# Designing a minibinder against VraR

The binder covers a mixed surface on the response regulator VraR from Amycolatopsis: strands that offer backbone hydrogen bonds, a largely nonpolar helical face beside them, and loops carrying charged residues. The 63-residue starting design meets this surface with two strands and its second helix.

Target sequence: MELVFAGIGDIDLAARAGSVAAAVREVELTHPDLVLLDRRLPDGDGIEVIARLRDLAAAPKVLLLTAEVTAGVATRVVEAGGSGVVAKTAGLDQLADAIRRAAAGEMVFDAVLLGEVIDRLSGRGTPAELTAREREILRLFADGATVEEITRRLHLARNTVRNHAQRALAKLGAHSRLEAVAIARRRGLLD

Starting binder: DDDDDDDDRRRRRRRYTFLLRNPDGLRIYIILDVDDGDEEEALEFAREILEVLNEWSRRRRRQ

Predicted structure:
Amino acid sequence: MELVFAGIGDIDLAARAGSVAAAVREVELTHPDLVLLDRRLPDGDGIEVIARLRDLAAAPKVLLLTAEVTAGVATRVVEAGGSGVVAKTAGLDQLADAIRRAAAGEMVFDAVLLGEVIDRLSGRGTPAELTAREREILRLFADGATVEEITRRLHLARNTVRNHAQRALAKLGAHSRLEAVAIARRRGLLD
Amino acid sequence: DDDDDDDDRRRRRRRYTFLLRNPDGLRIYIILDVDDGDEEEALEFAREILEVLNEWSRRRRRQ
């Protein structure tokens, strides 16, 4: 069912879409400059919609609106081709500023969050991704090195090697070094 | 009809509300998760955003 509201000054109200697919079709037909997109949608995650909008011939800029702004969410938005993330709790002036900047081609993220996103995309220091040190230690385990050999090669204390290994296991969801190596090989993390 | 209503309820119970605005030539679509009966809240949110964007445009024209 389509619902059309009367215009209010500069607002032209589009029909209410009953699904993500209907909304994407409406965007494709009207070629907006920017889509302000709620992360939580009844039939899916709004972040997944960003990639569909990016694939349109006249792709709009997309600004994600979410209750909680995290580095994980922001990273997914960047990977999907979105222009930024704004908290639903942001003031209206902040939101309007984000809209204008995103429409102008700027990436709209909190400065601290942007640093964390860059770190995640580069593989540095994100809790969900292996650090360079963790990857190196897993590679040495895969080659059959003992903890003692690793401490000597990397000039690390024994407890430091164990801590890196344990963090790597946790990040991979592994319960043993063998399992962690297998998971890392499957994901191409040891190349 | 009742069967049509059941199909709509099974597929989608919540509705997305989006609005097209053209302040200073900028066209914006808003896609929100809105429960049935909350459409007025979605409209008021869009009005508030538009009001801020229009006020900003007025300040730029004076400068």
């Amino acid at each position: 069912m389509e619902l059309v509201f009367a215009g209010i000054g500069d607002i032209d109200l589009a029909a209410r879409a009953g699904s993500v697919a209907a909304a994407v079709r409406e965007v494709e037909l009207t070629h907006p400059d920017l889509v302000l997109l709620d992360r939580r949608l009844p039939d899916g995650d709004g972040i997944e919609v960003i990639a569909r909008l990016r694939d349109l011939a006249a792709a709009p800029k997309v600004l994600l609106l979410t209750a909680e702004v995290t580095a994980g969410v922001a990273t997914r938005v960047v990977e999907a081709g979105g222009s930024g993330v704004v908290a639903k709790t942001a003031g209206l002036d902040q939101l309007a500023d984000a809209i204008r900047r995103a429409a102008a081609g700027e990436m709209v993220f909190d400065a601290v969050l942007l640093g964390e996103v860059i770190d995640r995309l580069s593989g540095r220091g994100t809790p969900a991704e292996l650090t360079a040190r963790e990857r190196e230690i897993l590679r040495l385990f895969a080659d059959g090195a003992t903890v003692e050999e690793i401490t000597r090669r990397l000039h690390l204390a024994r407890n430091t090697v164990r801590n890196h290994a344990q963090r790597a296991l946790a990040k991979l969801g592994a319960h043993s070094r063998l399992e962690a190596v297998a998971i890392a090989r499957r994901r191409g993390l040891l190349d | 009809d009742d069967d049509d209503d059941d199909d709509d309820r099974r597929r989608r119970r919540r509705r997305y509300t989006f609005l097209l605005r053209n302040p200073d030539g900028l066209r914006i679509y808003i896609i929100l998760d809105v429960d049935d009966g909350d459409e007025e809240e979605a409209l008021e949110f869009a009005r508030e955003i538009l009001e801020v964007l229009n006020e900003w445009s007025r300040r730029r024209r004076r400068q």

All structures and binding outcomes here are computational predictions, and none comes from an assay. Each variant is built on the incumbent, the best design so far, and its edits carry forward only if it takes that place.

1. As long as Leu26→Gln is included, the binder is predicted to underperform the incumbent. Leu26, in the binder's second strand, rests against target Asp33 and Ala103. With glutamine, no reliable complex emerges, so the new contacts are unknown. A polar amide probably suits this partly nonpolar site less well.

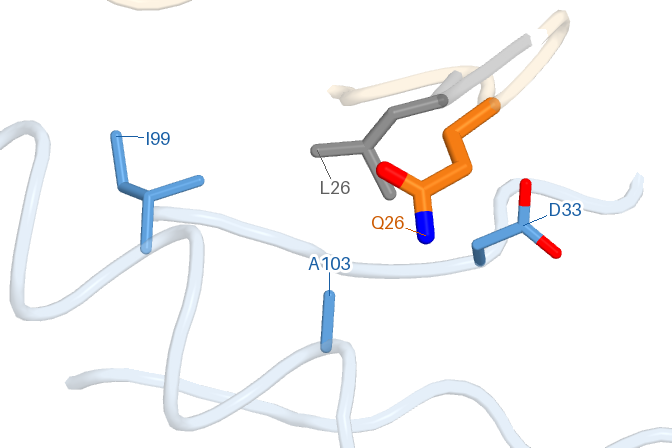
Leu26→Gln near target Asp33, Ile99 and Ala103, with the old side chain gray, the new one orange and target residues blue. Each close-up shows one of several predicted models, with close polar atoms joined by dashes; some don't hold up in repeat predictions, and the text doesn't count them.

2. The combination Arg12→Lys, Leu19→Asp, Arg27→Lys and Leu32→Arg is likely a setback for predicted binding. In the incumbent, binder Leu19 touches target Leu13, and binder Arg27 forms a salt bridge with target Asp33; the other two positions make little or no contact. The variant cannot be placed with confidence. Trading two strand leucines for charges may be costly, but no edit is isolated.

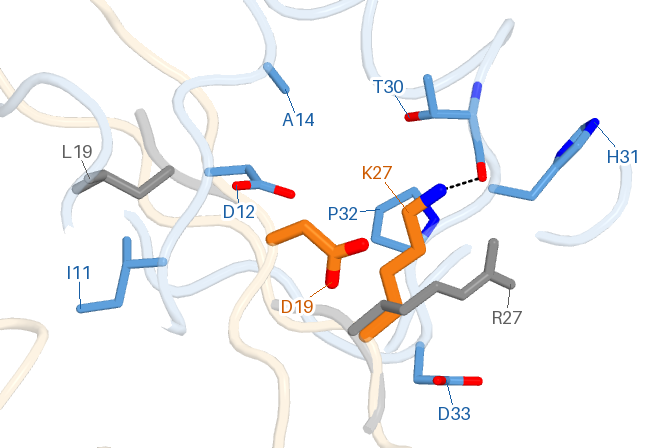
Arg27→Lys and Leu19→Asp, with target residues including Asp12, Thr30 and Asp33.

3. In terms of predicted binding, Arg15→Gln with Asp33→Ala is a large improvement, and this variant becomes the incumbent. Arg15, in the binder's first strand, lies close to the likewise positive target Arg16. Glutamine instead makes hydrogen bonds with the target backbone at Gly18 and Ser19. Binder Ala33 keeps a backbone hydrogen bond to target Asp38 while its packing shifts from target Arg40 and Pro42 to Leu41. Relief of repulsion is plausible, though either edit could supply the gain.

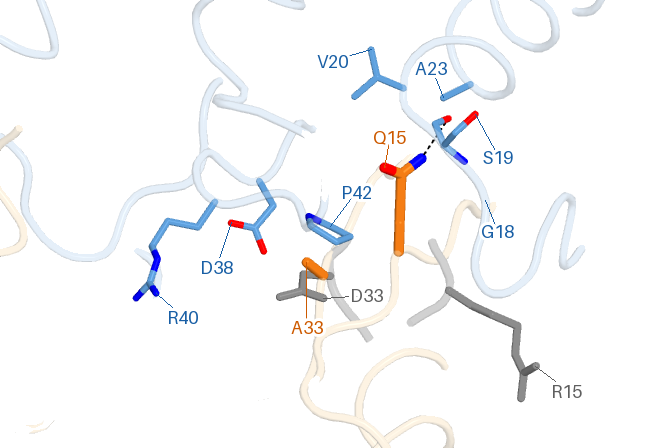
Arg15→Gln and Asp33→Ala, with target residues including Gly18, Ser19, Asp38 and Pro42.

4. With Asp1→Tyr and Phe45→Leu included, the binder is expected to fall behind the incumbent. Binder position 1 has no stable contact in either form. Phe45, on the binder's second helix, lies against target Leu65 and Leu95, whereas leucine only grazes target Leu92. The smaller side chain probably leaves this hydrophobic patch underfilled.

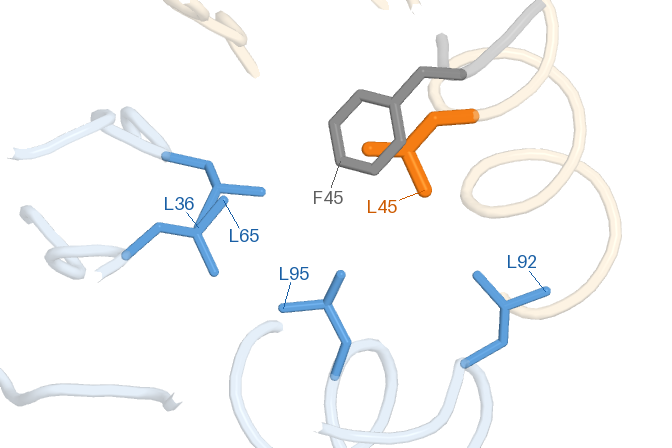
Phe45→Leu among target Leu36, Leu65, Leu92 and Leu95.

5. Tyr16→Asp with Ala33→Tyr is likely a large setback for computed binding. Binder Asp16 replaces packing against target Arg16 with a salt bridge, and binder Tyr33 spreads over target Arg40, Leu41 and Pro42. These contacts look attractive, yet binder Gln15 loses its backbone bond to target Gly18. Losing one ring or accommodating the other may displace the first strand.

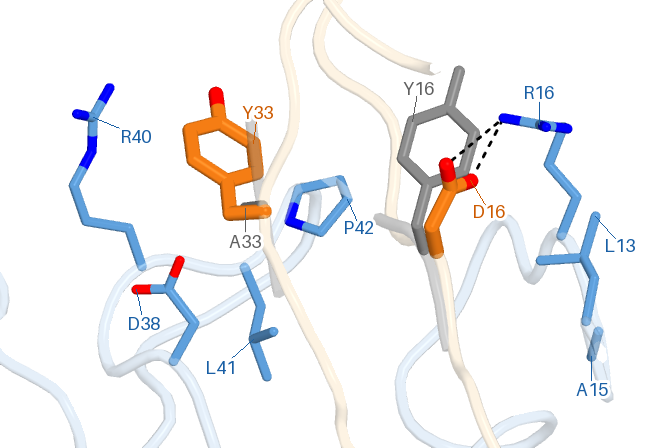
Ala33→Tyr and Tyr16→Asp, with target residues including Arg16, Arg40, Leu41 and Pro42.

6. In modelled binding, Pro23→Glu is a large step forward, giving a new incumbent. This binder loop proline has no steady contact, and glutamate merely brushes target Asp10, which does not explain the gain. Elsewhere, binder Leu19 gains a backbone bond to target Leu13, while binder Gln15 loses its bond to target Gly18. Removing proline's backbone constraint may let the strands settle differently.

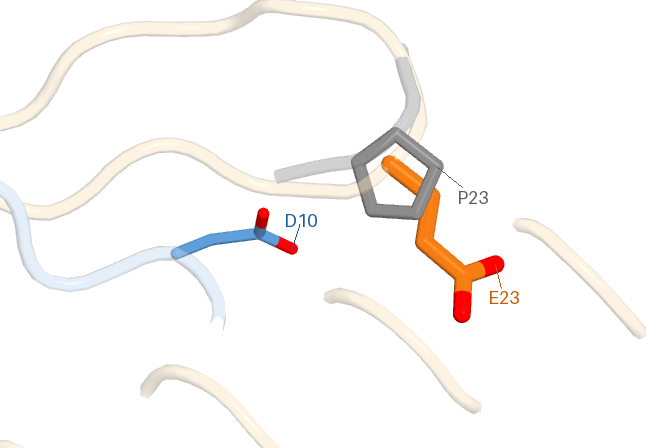
Pro23→Glu beside target Asp10.

7. As long as Arg21→Glu, Asn22→Ala, Glu40→Ala and Leu43→Phe are included together, predicted binding tracks the incumbent closely. Binder position 21 gives up a salt bridge to target Asp12 and a backbone bond to target Asp10, while the new Phe43 reaches target Leu13. The other two edited positions make little or no contact. Gains and losses may cancel.

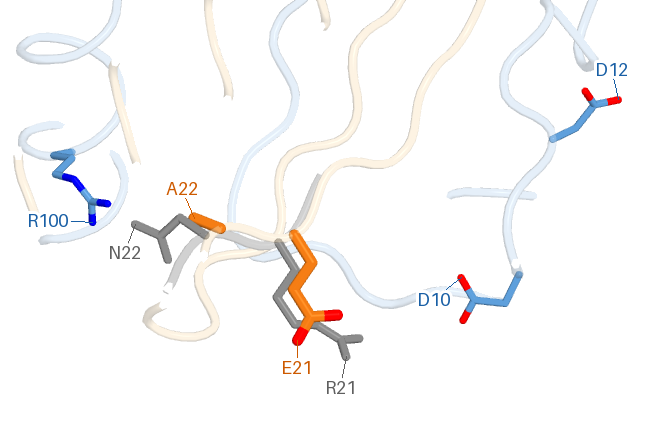
Arg21→Glu and Asn22→Ala with target Asp10, Asp12 and Arg100.

8. Arg21→Tyr with Ala33→Ser is predicted to be a wash. Binder Tyr21 keeps the backbone bond to target Asp10 and lies against target Asp12 in place of the salt bridge. Binder Ser33 stays small and adds a hydrogen bond to the backbone of target Arg40. The salt bridge appears replaceable.

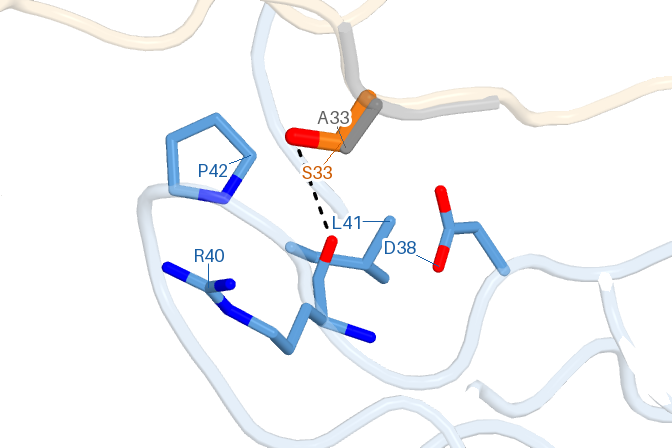
Ala33→Ser near target Asp38, Arg40, Leu41 and Pro42, with the old binder laid onto the new pose.

9. In terms of predicted binding, Glu48→Leu is neither a gain nor a loss. Both side chains reach from the binder's second helix to target Leu92. Glutamate's methylene groups may already supply the nonpolar contact this position can use.

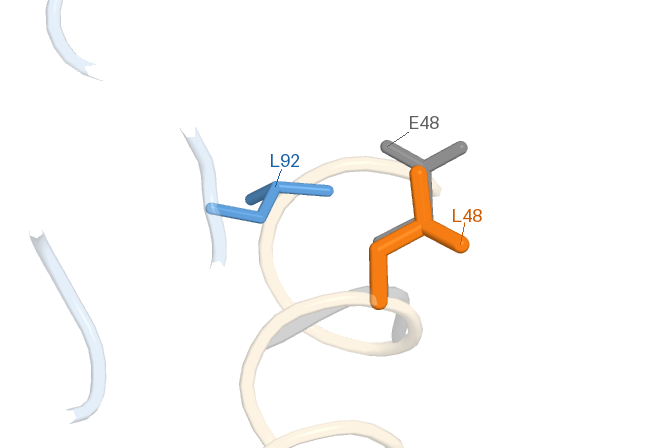
Glu48→Leu beside target Leu92.

10. With Arg14→Tyr and Glu23→Ser included, the binder is expected to stay close to the incumbent. Binder position 14 moves from grazing target Pro42 to resting on target Arg16, and position 23 loses its faint contact with target Asp10. Tolerance of serine suggests that the earlier loop gain owes more to removing proline than to adding glutamate.

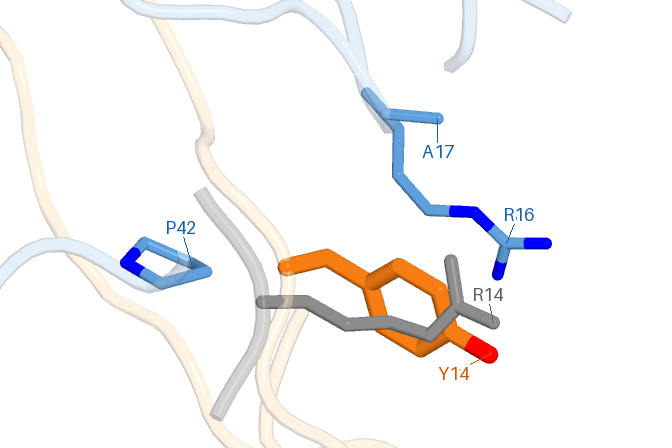
Arg14→Tyr with target Arg16, Ala17 and Pro42.

11. Leu26→His with Glu40→Val is likely a setback for modelled binding. Binder position 40 has no stable contact before or after. Binder His26 still meets target Asp33 but no longer target Ala103. Together with the glutamine variant, this suggests that the site prefers leucine to a more polar side chain.

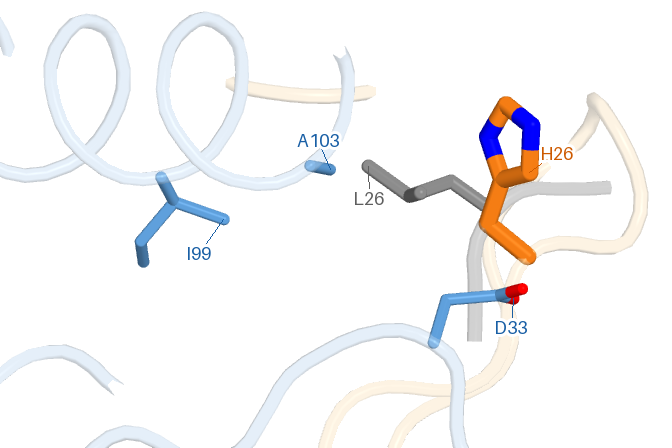
Leu26→His near target Asp33, Ile99 and Ala103.

12. In computed binding, the set Ile28→Phe, Ile31→Phe, Leu32→Glu and Phe45→Met is a large step backward. Binder Phe28 adds contact with target Leu34, and binder Phe31 trades target Leu41 for Val27. Binder Glu32 brings an acid near target Asp38, while binder Met45 loses target Leu65 and Leu95. That last loss echoes the leucine variant, although crowding or repulsion along the second strand could also contribute.

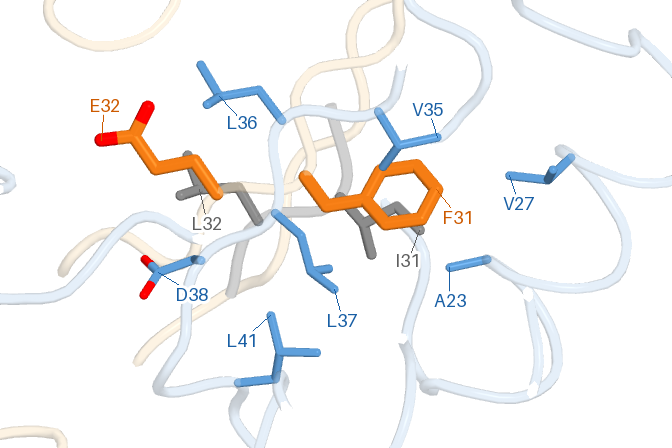
Ile31→Phe and Leu32→Glu, with target residues including Ala23, Val27, Leu37 and Asp38.

13. As long as Leu19→Ile, Arg21→Trp, Ile28→Phe and Leu53→Ile are included together, the binder is predicted to roughly match the incumbent. Backbone pairing shifts, with binder Ile19 bonding to target Ala14 and binder Trp21 to target Asp12. Binder Ile53 retains leucine's contacts with target Ala96, Ile99 and Arg100. Binder Phe28 again touches target Leu34 and Ile99, so it is unlikely to explain the previous loss alone.

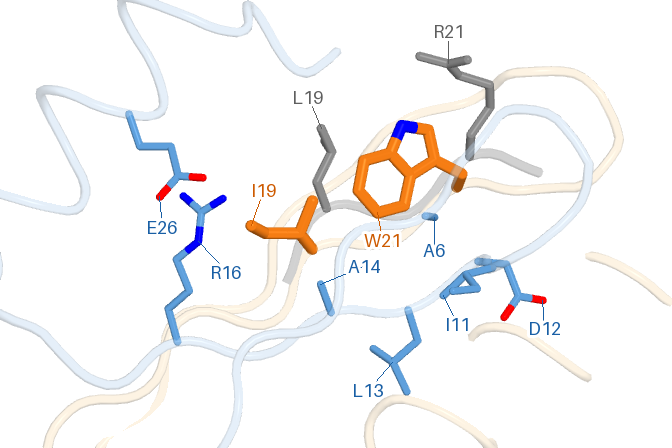
Leu19→Ile and Arg21→Trp, with target residues including Asp12, Leu13 and Ala14.

14. The combination Ile28→Val, Tyr29→Phe, Phe45→Trp and Arg60→Glu is likely an improvement in predicted binding, and it becomes the incumbent. Binder Val28 still touches target Ile99, and binder Phe29 keeps its packing while losing a hydrogen bond to target Glu26. Binder Trp45 covers target Leu65 and Leu95. Binder position 60, previously without steady contact, now forms a salt bridge with target Arg100. The larger ring and the charge pair are plausible contributors, but their effects cannot be separated.

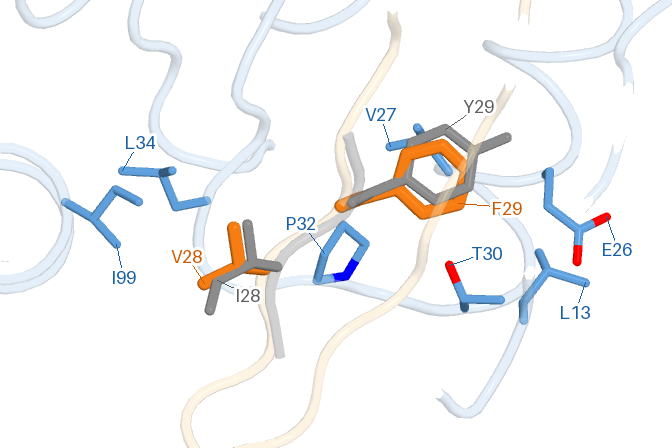
Tyr29→Phe and Ile28→Val, with target residues including Glu26, Val27, Pro32 and Ile99.

15. In terms of expected binding, Leu19→Lys is neither better nor worse than the incumbent. Leucine pairs its backbone with target Asp12 and Leu13. Lysine pairs with target Ala14 and forms a salt bridge to target Glu26, but also approaches target Arg16. Attraction and repulsion may offset each other.

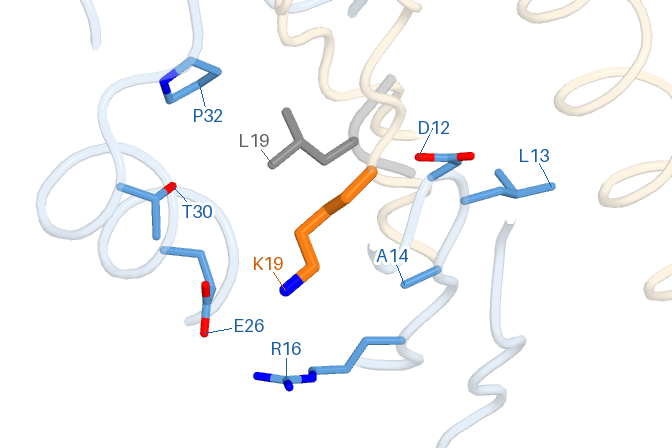
Leu19→Lys, with target residues including Ala14, Arg16 and Glu26.

16. With Leu50→Asn and Leu53→Pro included, the binder is predicted to fall far below the incumbent. Binder Leu50 rests on target Asp10, which asparagine only skims. Binder Leu53 contacts target Ala96, Ile99 and Arg100, and proline keeps none of these. Lacking a backbone amide hydrogen, proline probably also disrupts the second helix.

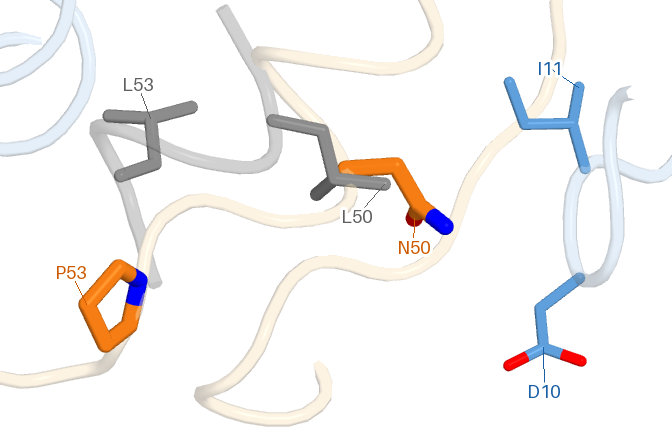
Leu53→Pro and Leu50→Asn with target Asp10 and Ile11, the old binder laid onto the new pose.

The best design is variant 14, predicted to bind far better than the start and modelled with a confident interface. It carries Arg15→Gln, Pro23→Glu, Ile28→Val, Tyr29→Phe, Asp33→Ala, Phe45→Trp and Arg60→Glu.

Final binder: DDDDDDDDRRRRRRQYTFLLRNEDGLRVFIILAVDDGDEEEALEWAREILEVLNEWSRRERRQ

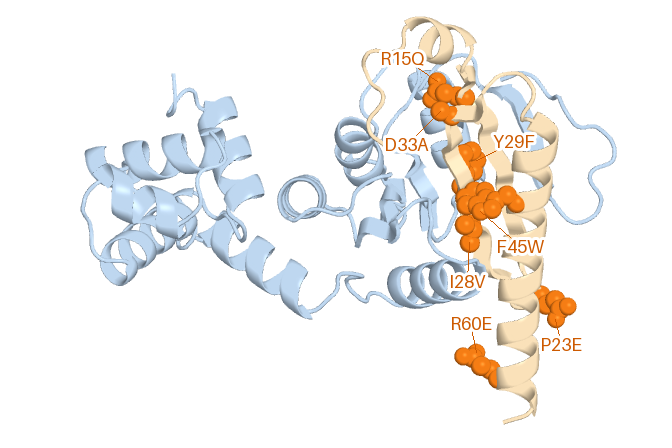
The whole final complex, with the target pale blue, the binder pale orange and side chains that differ from the start as orange spheres.

The predictions favor a binder that combines strand pairing with hydrophobic packing. Binder positions 27, 29 and 31 bond to the target backbone between Asp33 and Asp38, supported on the binder side by leucine at 26, an aromatic ring at 29 and nonpolar side chains at 28, 30 and 31. On the second helix, they favor a large aromatic at 45 against target Leu65 and Leu95, leucine or isoleucine at 53, and possibly an acid at 60 facing target Arg100.

Elsewhere on the binder, they favor neutral glutamine at 15, a small residue at 33 and glutamate or serine at 23, while positions 21 and 48 appear permissive. They argue against polar replacements at 26, leucine or methionine at 45, proline at 23 or 53, and aspartate at 16 combined with tyrosine at 33. Charge at 32 is also suspect, though this inference, like many of the others, rests on edits made in groups.